The target is a bacterial HicA family toxin from a type II toxin-antitoxin system.

Target sequence: MSAADRRLLKMRQNPKADWHIDDMKSVARAKGIEWRQPGTSHVTFRRPDGAKLTVPARKPIKPVYVRMFVEFVERP

Starting minibinder sequence: MTMLEALIIAGKAVFAQYKGGSSKTLKRIFKRTMVSIMRMFALAESDESGEEVAEEYSEDSVDDDFFEMFADNAKEGEEREEFLRVMRSQ

Here is the predicted structure of the unmutated complex.
Amino acid sequence: MSAADRRLLKMRQNPKADWHIDDMKSVARAKGIEWRQPGTSHVTFRRPDGAKLTVPARKPIKPVYVRMFVEFVERP
Amino acid sequence: MTMLEALIIAGKAVFAQYKGGSSKTLKRIFKRTMVSIMRMFALAESDESGEEVAEEYSEDSVDDDFFEMFADNAKEGEEREEFLRVMRSQ
């Protein structure tokens, strides 16, 4: 189990923890998911298959966005 | 179906159906619909109790950041700007 897989599991198990957008970016990097932040308070992640997810980057990261990110990374 | 896909489908339908009426009614129905979907997926995908999920997800979760997130994921260009203008109005 990779470090990214462990972090993703922790996000799934506890979306309420003090997660930061950098946590999502590190998982994305390990999974081949690119991202851009074009001068807004939101980050857009893009999978190689073309799927995208936009997430507010403002602290604290609300649990709904943590759950969305986990689903986004883990869905086939 | 992911939670995001469910939110987008339902949110687009609510916006289309209610945008011609009262802004207050549109926002109320939109927020309630989004919260209901978030709670449904959280209960299905976690060990949290119904009480924990209700506390975590409320209408306060559907704020301006949520509107921008929704608009970016669901709409582009002029439609994105229309959505934000309507949902941010009095």
């Amino acid at each position: 189990m990779s470090a990214a897989d462990r972090r993703l599991l922790k996000m799934r198990q506890n979306p309420k923890a003090d997660w930061h957008i950098d946590d999502m970016k590190s998982v994305a990097r390990a999974k081949g998911i690119e991202w851009r932040q074009p001068g807004t308070s939101h980050v857009t992640f893009r999978r190689p298959d073309g799927a995208k997810l936009t997430v507010p980057a403002r602290k604290p990261i609300k649990p709904v966005y943590v759950r969305m990110f986990v689903e986004f990374v883990e869905r086939p | 179906m992911t939670m995001l896909e469910a939110l987008i489908i339902a949110g687009k339908a609510v916006f289309a159906q209610y945008k011609g009426g009262s802004s207050k009614t549109l926002k109320r129905i939109f927020k309630r619909t989004m919260v209901s979907i978030m709670r449904m997926f959280a209960l299905a995908e976690s060990d949290e109790s119904g009480e924990e999920v209700a506390e975590e997800y409320s209408e306060d979760s559907v704020d301006d950041d949520f509107f921008e997130m929704f608009a970016d994921n669901a709409k582009e260009g002029e439609e994105r700007e229309e959505f934000l203008r309507v949902m941010r109005s009095q």

All structures and outcomes reported here come from computation, not from measurement.

Carrying M1E, F66M and M69H, the binder is predicted to interact far more weakly than its parent, the best design so far. In the parent's fourth helix, Phe66 rests on target Tyr65, and Met69 lies against target Pro56, Tyr65 and Met68. The variant has no reliable pose, so any explanation is tentative, but polar histidine may suit this hydrophobic patch poorly.

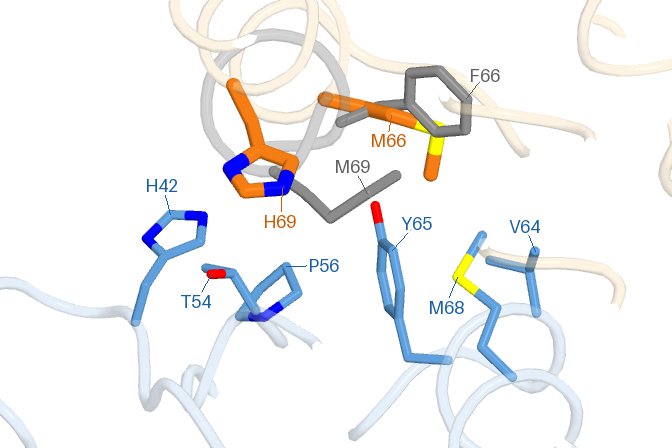
M69H and F66M, overlaid on the parent's pose near target Pro56, Tyr65 and Met68, with old side chains gray, new ones orange and target residues blue. Throughout, dashed lines are the polar contacts of just the one model drawn; the discussion ignores those that don't recur across predictions.

Once M38E, E56K and M69Y are in the sequence, predicted affinity is much lower, again without a dependable pose. Binder Met38, in the second helix, had covered target Val64, and binder Glu56 had touched target Lys16 and Pro63. The swaps could put a charge against valine, set lysine beside lysine and crowd the Met69 site.

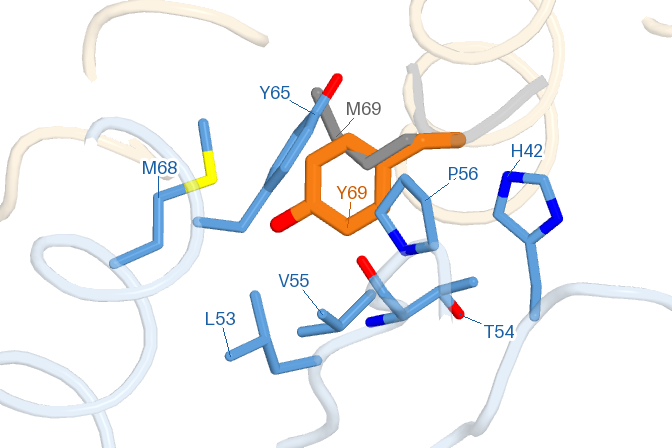
M69Y, overlaid on the parent's pose near target Pro56, Tyr65 and Met68.

In the third round, A42W and M69D appear strongly unfavorable to predicted binding. Binder Ala42 only grazed target Arg67, and the variant cannot be placed with confidence. Every replacement of binder Met69 has accompanied this result, suggesting a need for a flexible, nonpolar side chain, although none was made alone.

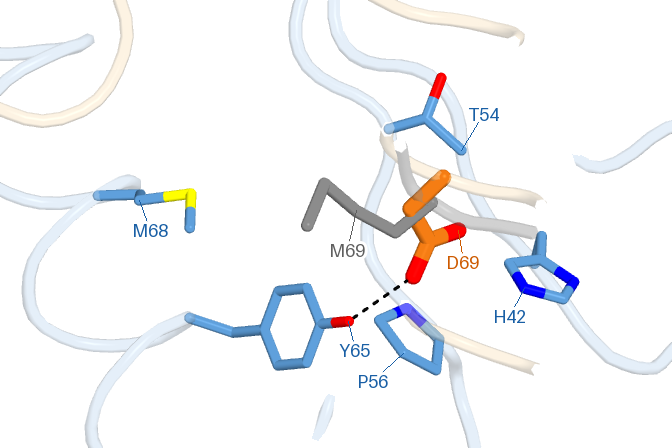
M69D beside target Pro56, Tyr65 and Met68.

For this binder, F41M, E48P and F66H greatly hinder predicted binding. Proline removes the salt bridge from binder Glu48 to target Arg67, and binder Met41 makes no lasting contact. Binder His66 trades packing on target Tyr65 for a backbone hydrogen bond, probably a poor substitute for nonpolar contact.

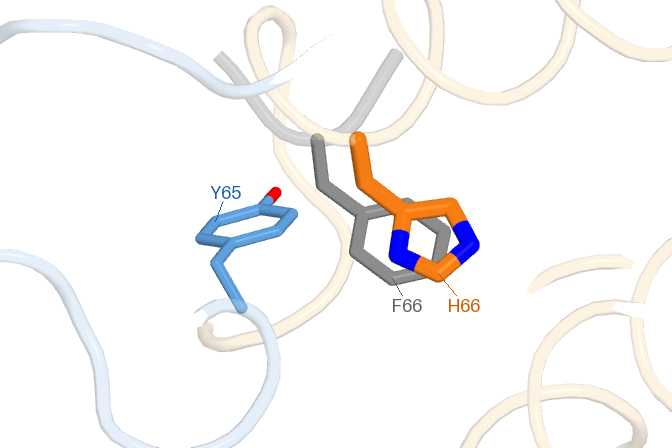
F66H beside target Tyr65.

With F41H, A54R and E56M, modelled engagement of the target improves, and this variant becomes the parent. Binder His41, in the second helix, hydrogen-bonds to target Glu71, which phenylalanine had only brushed. In the third helix, Met56 keeps the contacts with target Lys16 and Pro63, perhaps suiting their hydrocarbon portions better than glutamate. Binder Arg54 makes no steady contact.

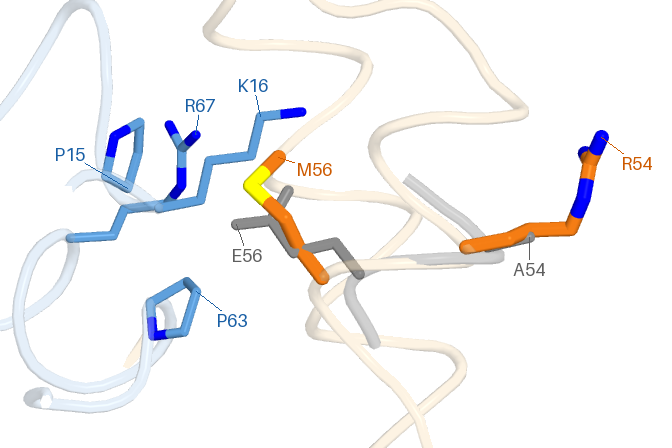
E56M and A54R with target Pro15, Lys16, Pro63 and Arg67.

Carrying T25E, E48M and S61M, the binder forms a stronger predicted interaction, and all three swaps are kept. Binder Met61 reaches from a loop to target Pro63 and Val64, whereas serine merely skimmed target Tyr65. Binder Met56 also gains target Pro15. This added nonpolar contact may outweigh the lost salt bridge from binder Glu48, while binder Glu25 stays clear of the target.

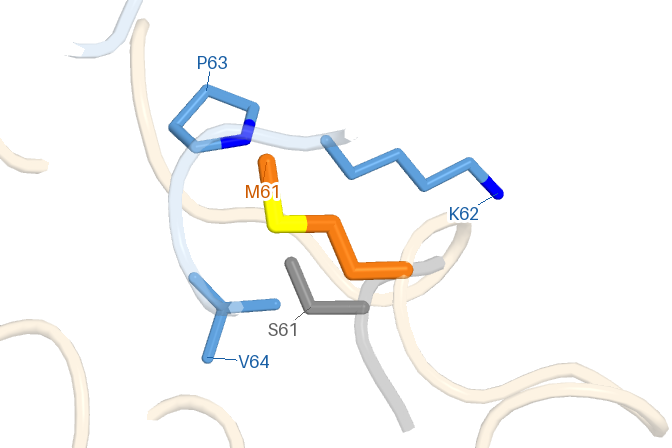
S61M beside target Lys62, Pro63 and Val64.

Once T2Q, M3H and Y57M are introduced, expected affinity falls sharply. Methionine at binder loop position 57 still packs on target Pro63 and Val64, but lacks tyrosine's hydrogen bond to target Arg67. Near the binder's N-terminus, His3 loses packing on that arginine and Gln2 loosens contact with target Glu71. Any of these losses could contribute.

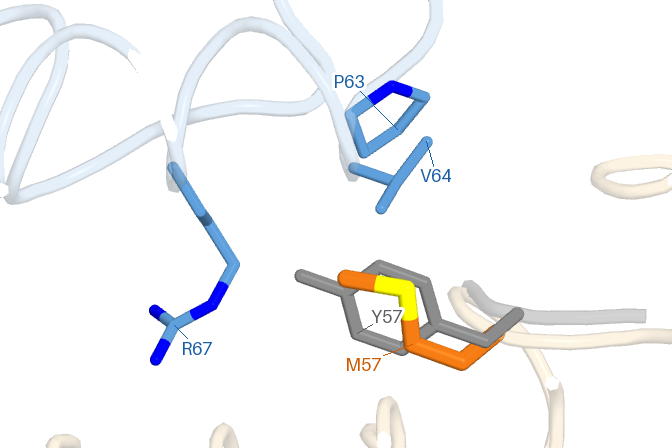
Y57M with target Pro63, Val64 and Arg67.

Placed in the parent, E5Q and H41F seem highly unfavorable to modelled binding. Glutamine ends the salt bridge from binder Glu5, in the first helix, to target Arg75. Phenylalanine cannot offer histidine's polar interaction with target Glu71, though that contact was faint in this parent. Binder Asn73 also releases target Thr54, so the cause may not be local.

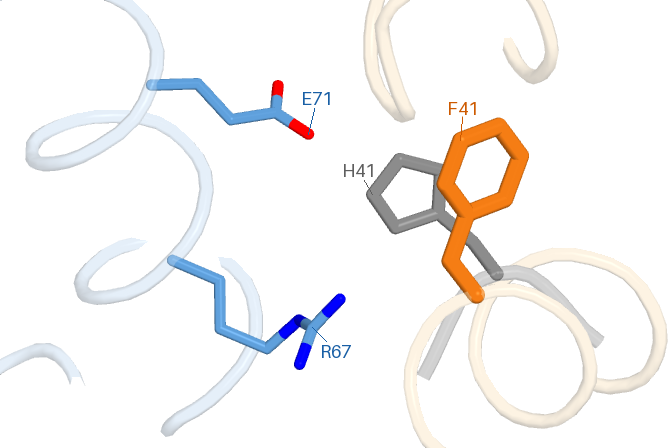
H41F near target Arg67 and Glu71.

In round nine, L4R and E5L hinder predicted binding. Binder Arg4 still lies on target Met68, but brings a charge to a nonpolar contact that leucine probably serves better. Binder Leu5 gives up the salt bridge to target Arg75, which binder Glu45 takes over.

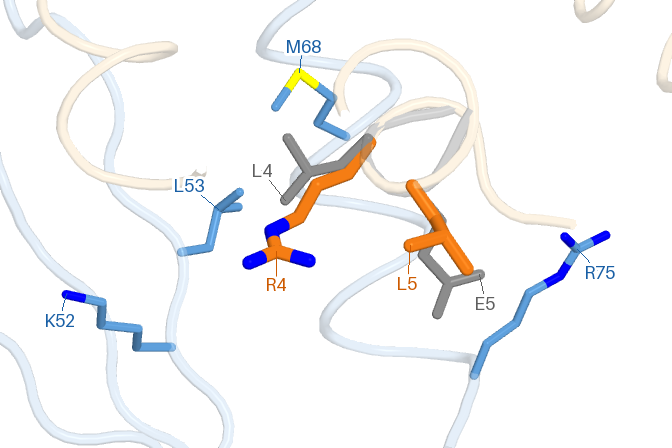
L4R and E5L with target Lys52, Leu53, Met68 and Arg75.

With T2G, M56L and D72N, computed engagement is reduced. The shorter binder Leu56 retains target Lys16 and Pro63 but misses Pro15, and binder Gly2 has little contact left with target Glu71. Binder Asn72 packs on target Thr54 as aspartate did, though without the negative charge that may suit nearby target Lys52.

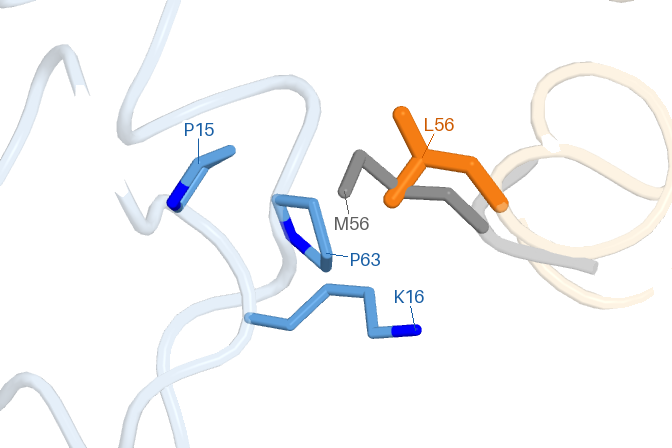
M56L beside target Pro15, Lys16 and Pro63.

Carrying Y57I, M61S and E68A, the binder is predicted to hold the target much less tightly. Binder Ile57 keeps target Val64 but loses Pro63 and the hydrogen bond to Arg67. Binder Ser61 abandons target Pro63 and Val64, and binder Ala68 leaves target His42. Uncovering the proline from both loop positions is a plausible cause.

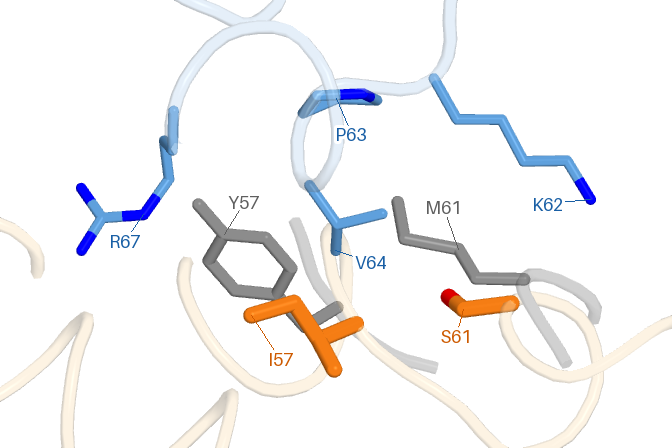
M61S and Y57I with target Lys62, Pro63, Val64 and Arg67.

Once E5K and F66L are present, predicted affinity is far lower. Binder Lys5 replaces the salt bridge to target Arg75 with a hydrogen bond to the backbone of target Pro76, putting positive charge near the arginine. Binder Leu66 still packs on target Tyr65, which makes the charge reversal the likelier cause.

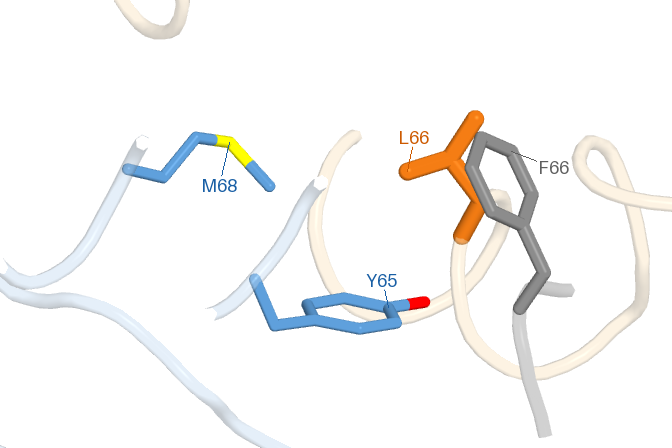
F66L beside target Tyr65 and Met68.

The swaps D60S and D65N appear very unfavorable to computed binding. Binder Ser60 preserves the backbone hydrogen bond to target Lys62. In the fourth helix, however, Asn65 keeps only target Pro56, losing the contacts with His42 and the salt bridge to Arg58. Both swaps remove negative charge beside basic target residues, which may explain the size of the loss.

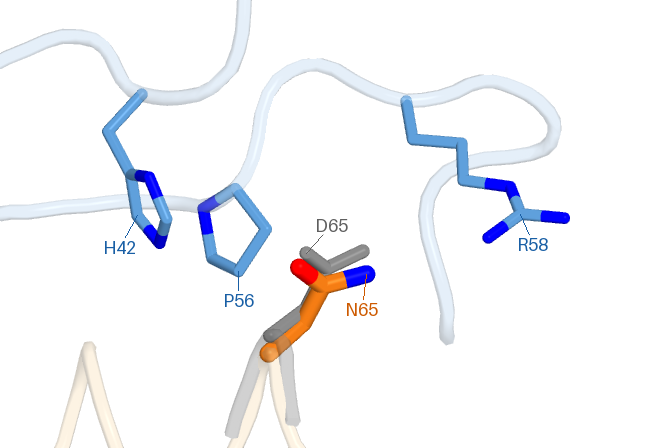
D65N with target His42, Pro56 and Arg58.

For this binder, F66L and E68S are roughly neutral in the prediction, and the parent is retained. Binder Ser68 leaves target His42, and binder Leu66 keeps only a backbone hydrogen bond to target Tyr65, on which binder Asp63 now packs, perhaps in compensation. Leucine can therefore be tolerated here, which points further toward E5K in round twelve.

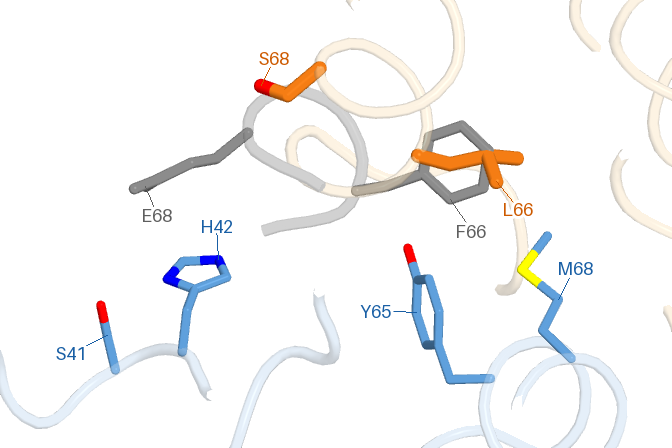
F66L and E68S with target Ser41, His42, Tyr65 and Met68.

With E5A, E45Q and D72G, modelled engagement declines. Binder Ala5 loses the salt bridge to target Arg75, while binder Gln45 grazes target Arg67 much as glutamate did. Binder Gly72 has no side chain to rest on target Thr54, and may also loosen the fourth helix.

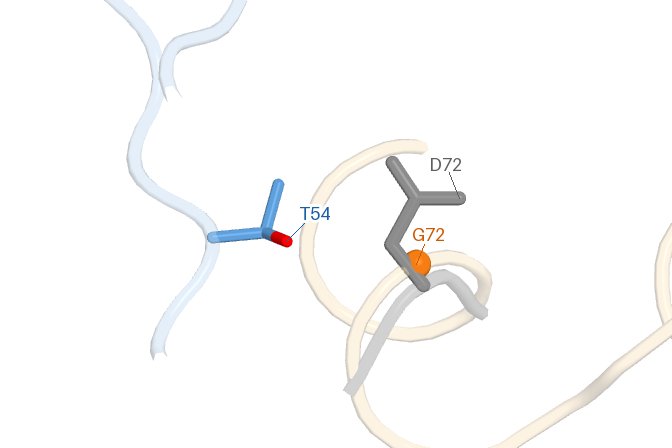
D72G beside target Thr54.

Carrying E45I, D65N and E68M, the binder has a weaker predicted interaction than the parent. Binder Ile45 gains packing on target Arg67, and binder Met68 maintains contact with target His42. Binder Asn65 again lacks the salt bridge to target Arg58, a loss shared with round thirteen that suggests the charge matters.

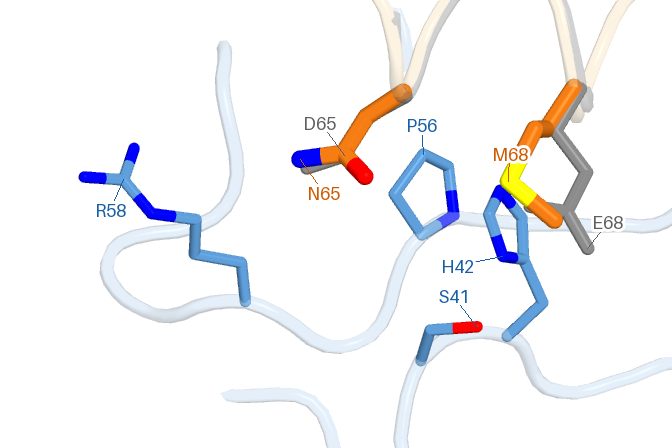
D65N and E68M with target Ser41, His42, Pro56 and Arg58.

Once E5A and F66Y are in place, expected affinity is essentially unchanged, and neither swap is kept. Binder Tyr66 packs on target Tyr65 as phenylalanine does. The salt bridge from binder position 5 to target Arg75 disappears, so it seems dispensable unless tyrosine offsets it. This shifts suspicion to the swaps that accompanied E5Q, E5L and the earlier E5A.

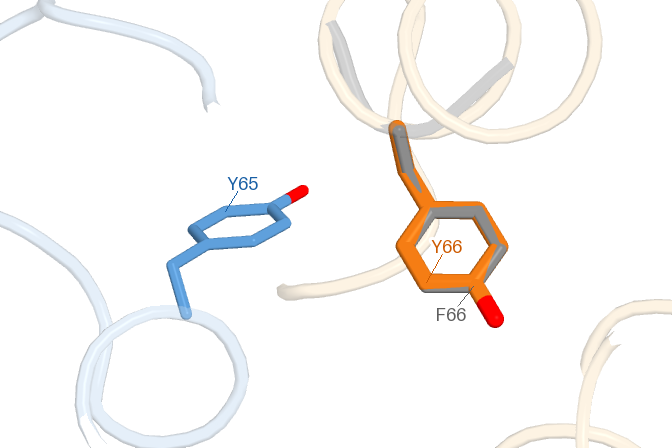
F66Y beside target Tyr65.

Placed in the parent, I37V and S46Y prove favorable to predicted binding, and both are carried forward. In the loop after the binder's second helix, Ser46 scarcely reached target Arg67, whereas Tyr46 packs against it and hydrogen-bonds to target Glu71. A ring with a polar tip suits this pair of long, charged side chains. Binder position 37 makes no steady contact before or after, so tyrosine is the likelier contributor.

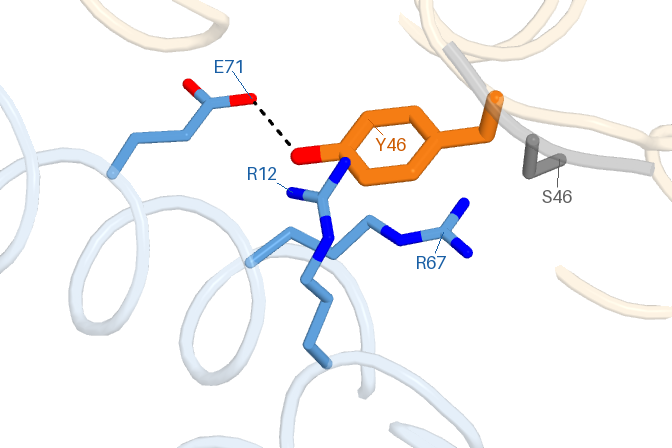
S46Y with target Arg12, Arg67 and Glu71.

In round nineteen, L4F, E5D and E68N hinder predicted binding. Binder Phe4 adds target Leu53 to its contact with target Met68, but binder Met3 loses that methionine and binder Phe66 loses target Tyr65. Binder Asp5 and Asn68 make no lasting contact, where the glutamates had reached target Arg75 and His42, respectively. The larger ring may displace its neighbors, though the swaps cannot be separated.

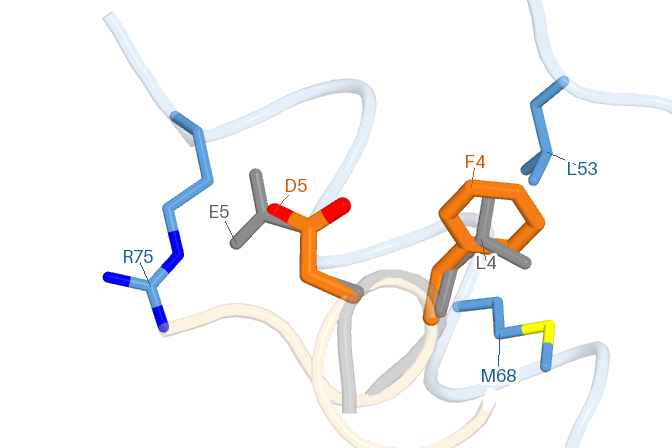
L4F and E5D with target Leu53, Met68 and Arg75.

The best design overall comes from round eighteen. It carries T25E, I37V, F41H, S46Y, E48M, A54R, E56M and S61M, has a confidently modelled interface, and is predicted to bind far better than the starting design.

Final sequence: MTMLEALIIAGKAVFAQYKGGSSKELKRIFKRTMVSVMRMHALAEYDMSGEEVREMYSEDMVDDDFFEMFADNAKEGEEREEFLRVMRSQ

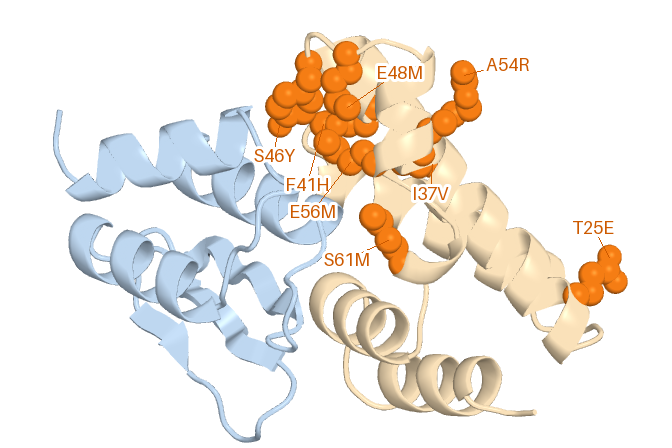
The final complex, with the target pale blue, the binder pale orange and side chains that differ from the start as orange spheres.

The predictions favor a binder that covers the target's hydrophobic surface and answers the charges around it, although the grouped swaps leave each position's role an inference. Binder Met69 appears central, lying against target Pro56, Tyr65 and Met68. Beside it, position 66 accepts phenylalanine, tyrosine or, in one setting, leucine. Nonpolar Met3, Leu4 and Met38 of the binder cover target Val64 and Met68, while long methionines at binder positions 56 and 61 converge on target Pro63.

Around this core, the models prefer tyrosines at binder positions 46 and 57, which pack while hydrogen-bonding to target Glu71 and Arg67, respectively, and histidine over phenylalanine at binder position 41. They also favor binder Asp65 opposite target Arg58, and binder Asp72 and Asn73 against the target strand bearing Thr54. Binder Glu5, Glu48 and Glu68 seem more expendable. The changes to avoid, on these predictions, are polar or bulky replacements for binder Met69, charges on the hydrophobic surface, loss of binder Tyr57's hydroxyl-bearing ring, neutralization of binder Asp65, and positive charge facing target Arg75.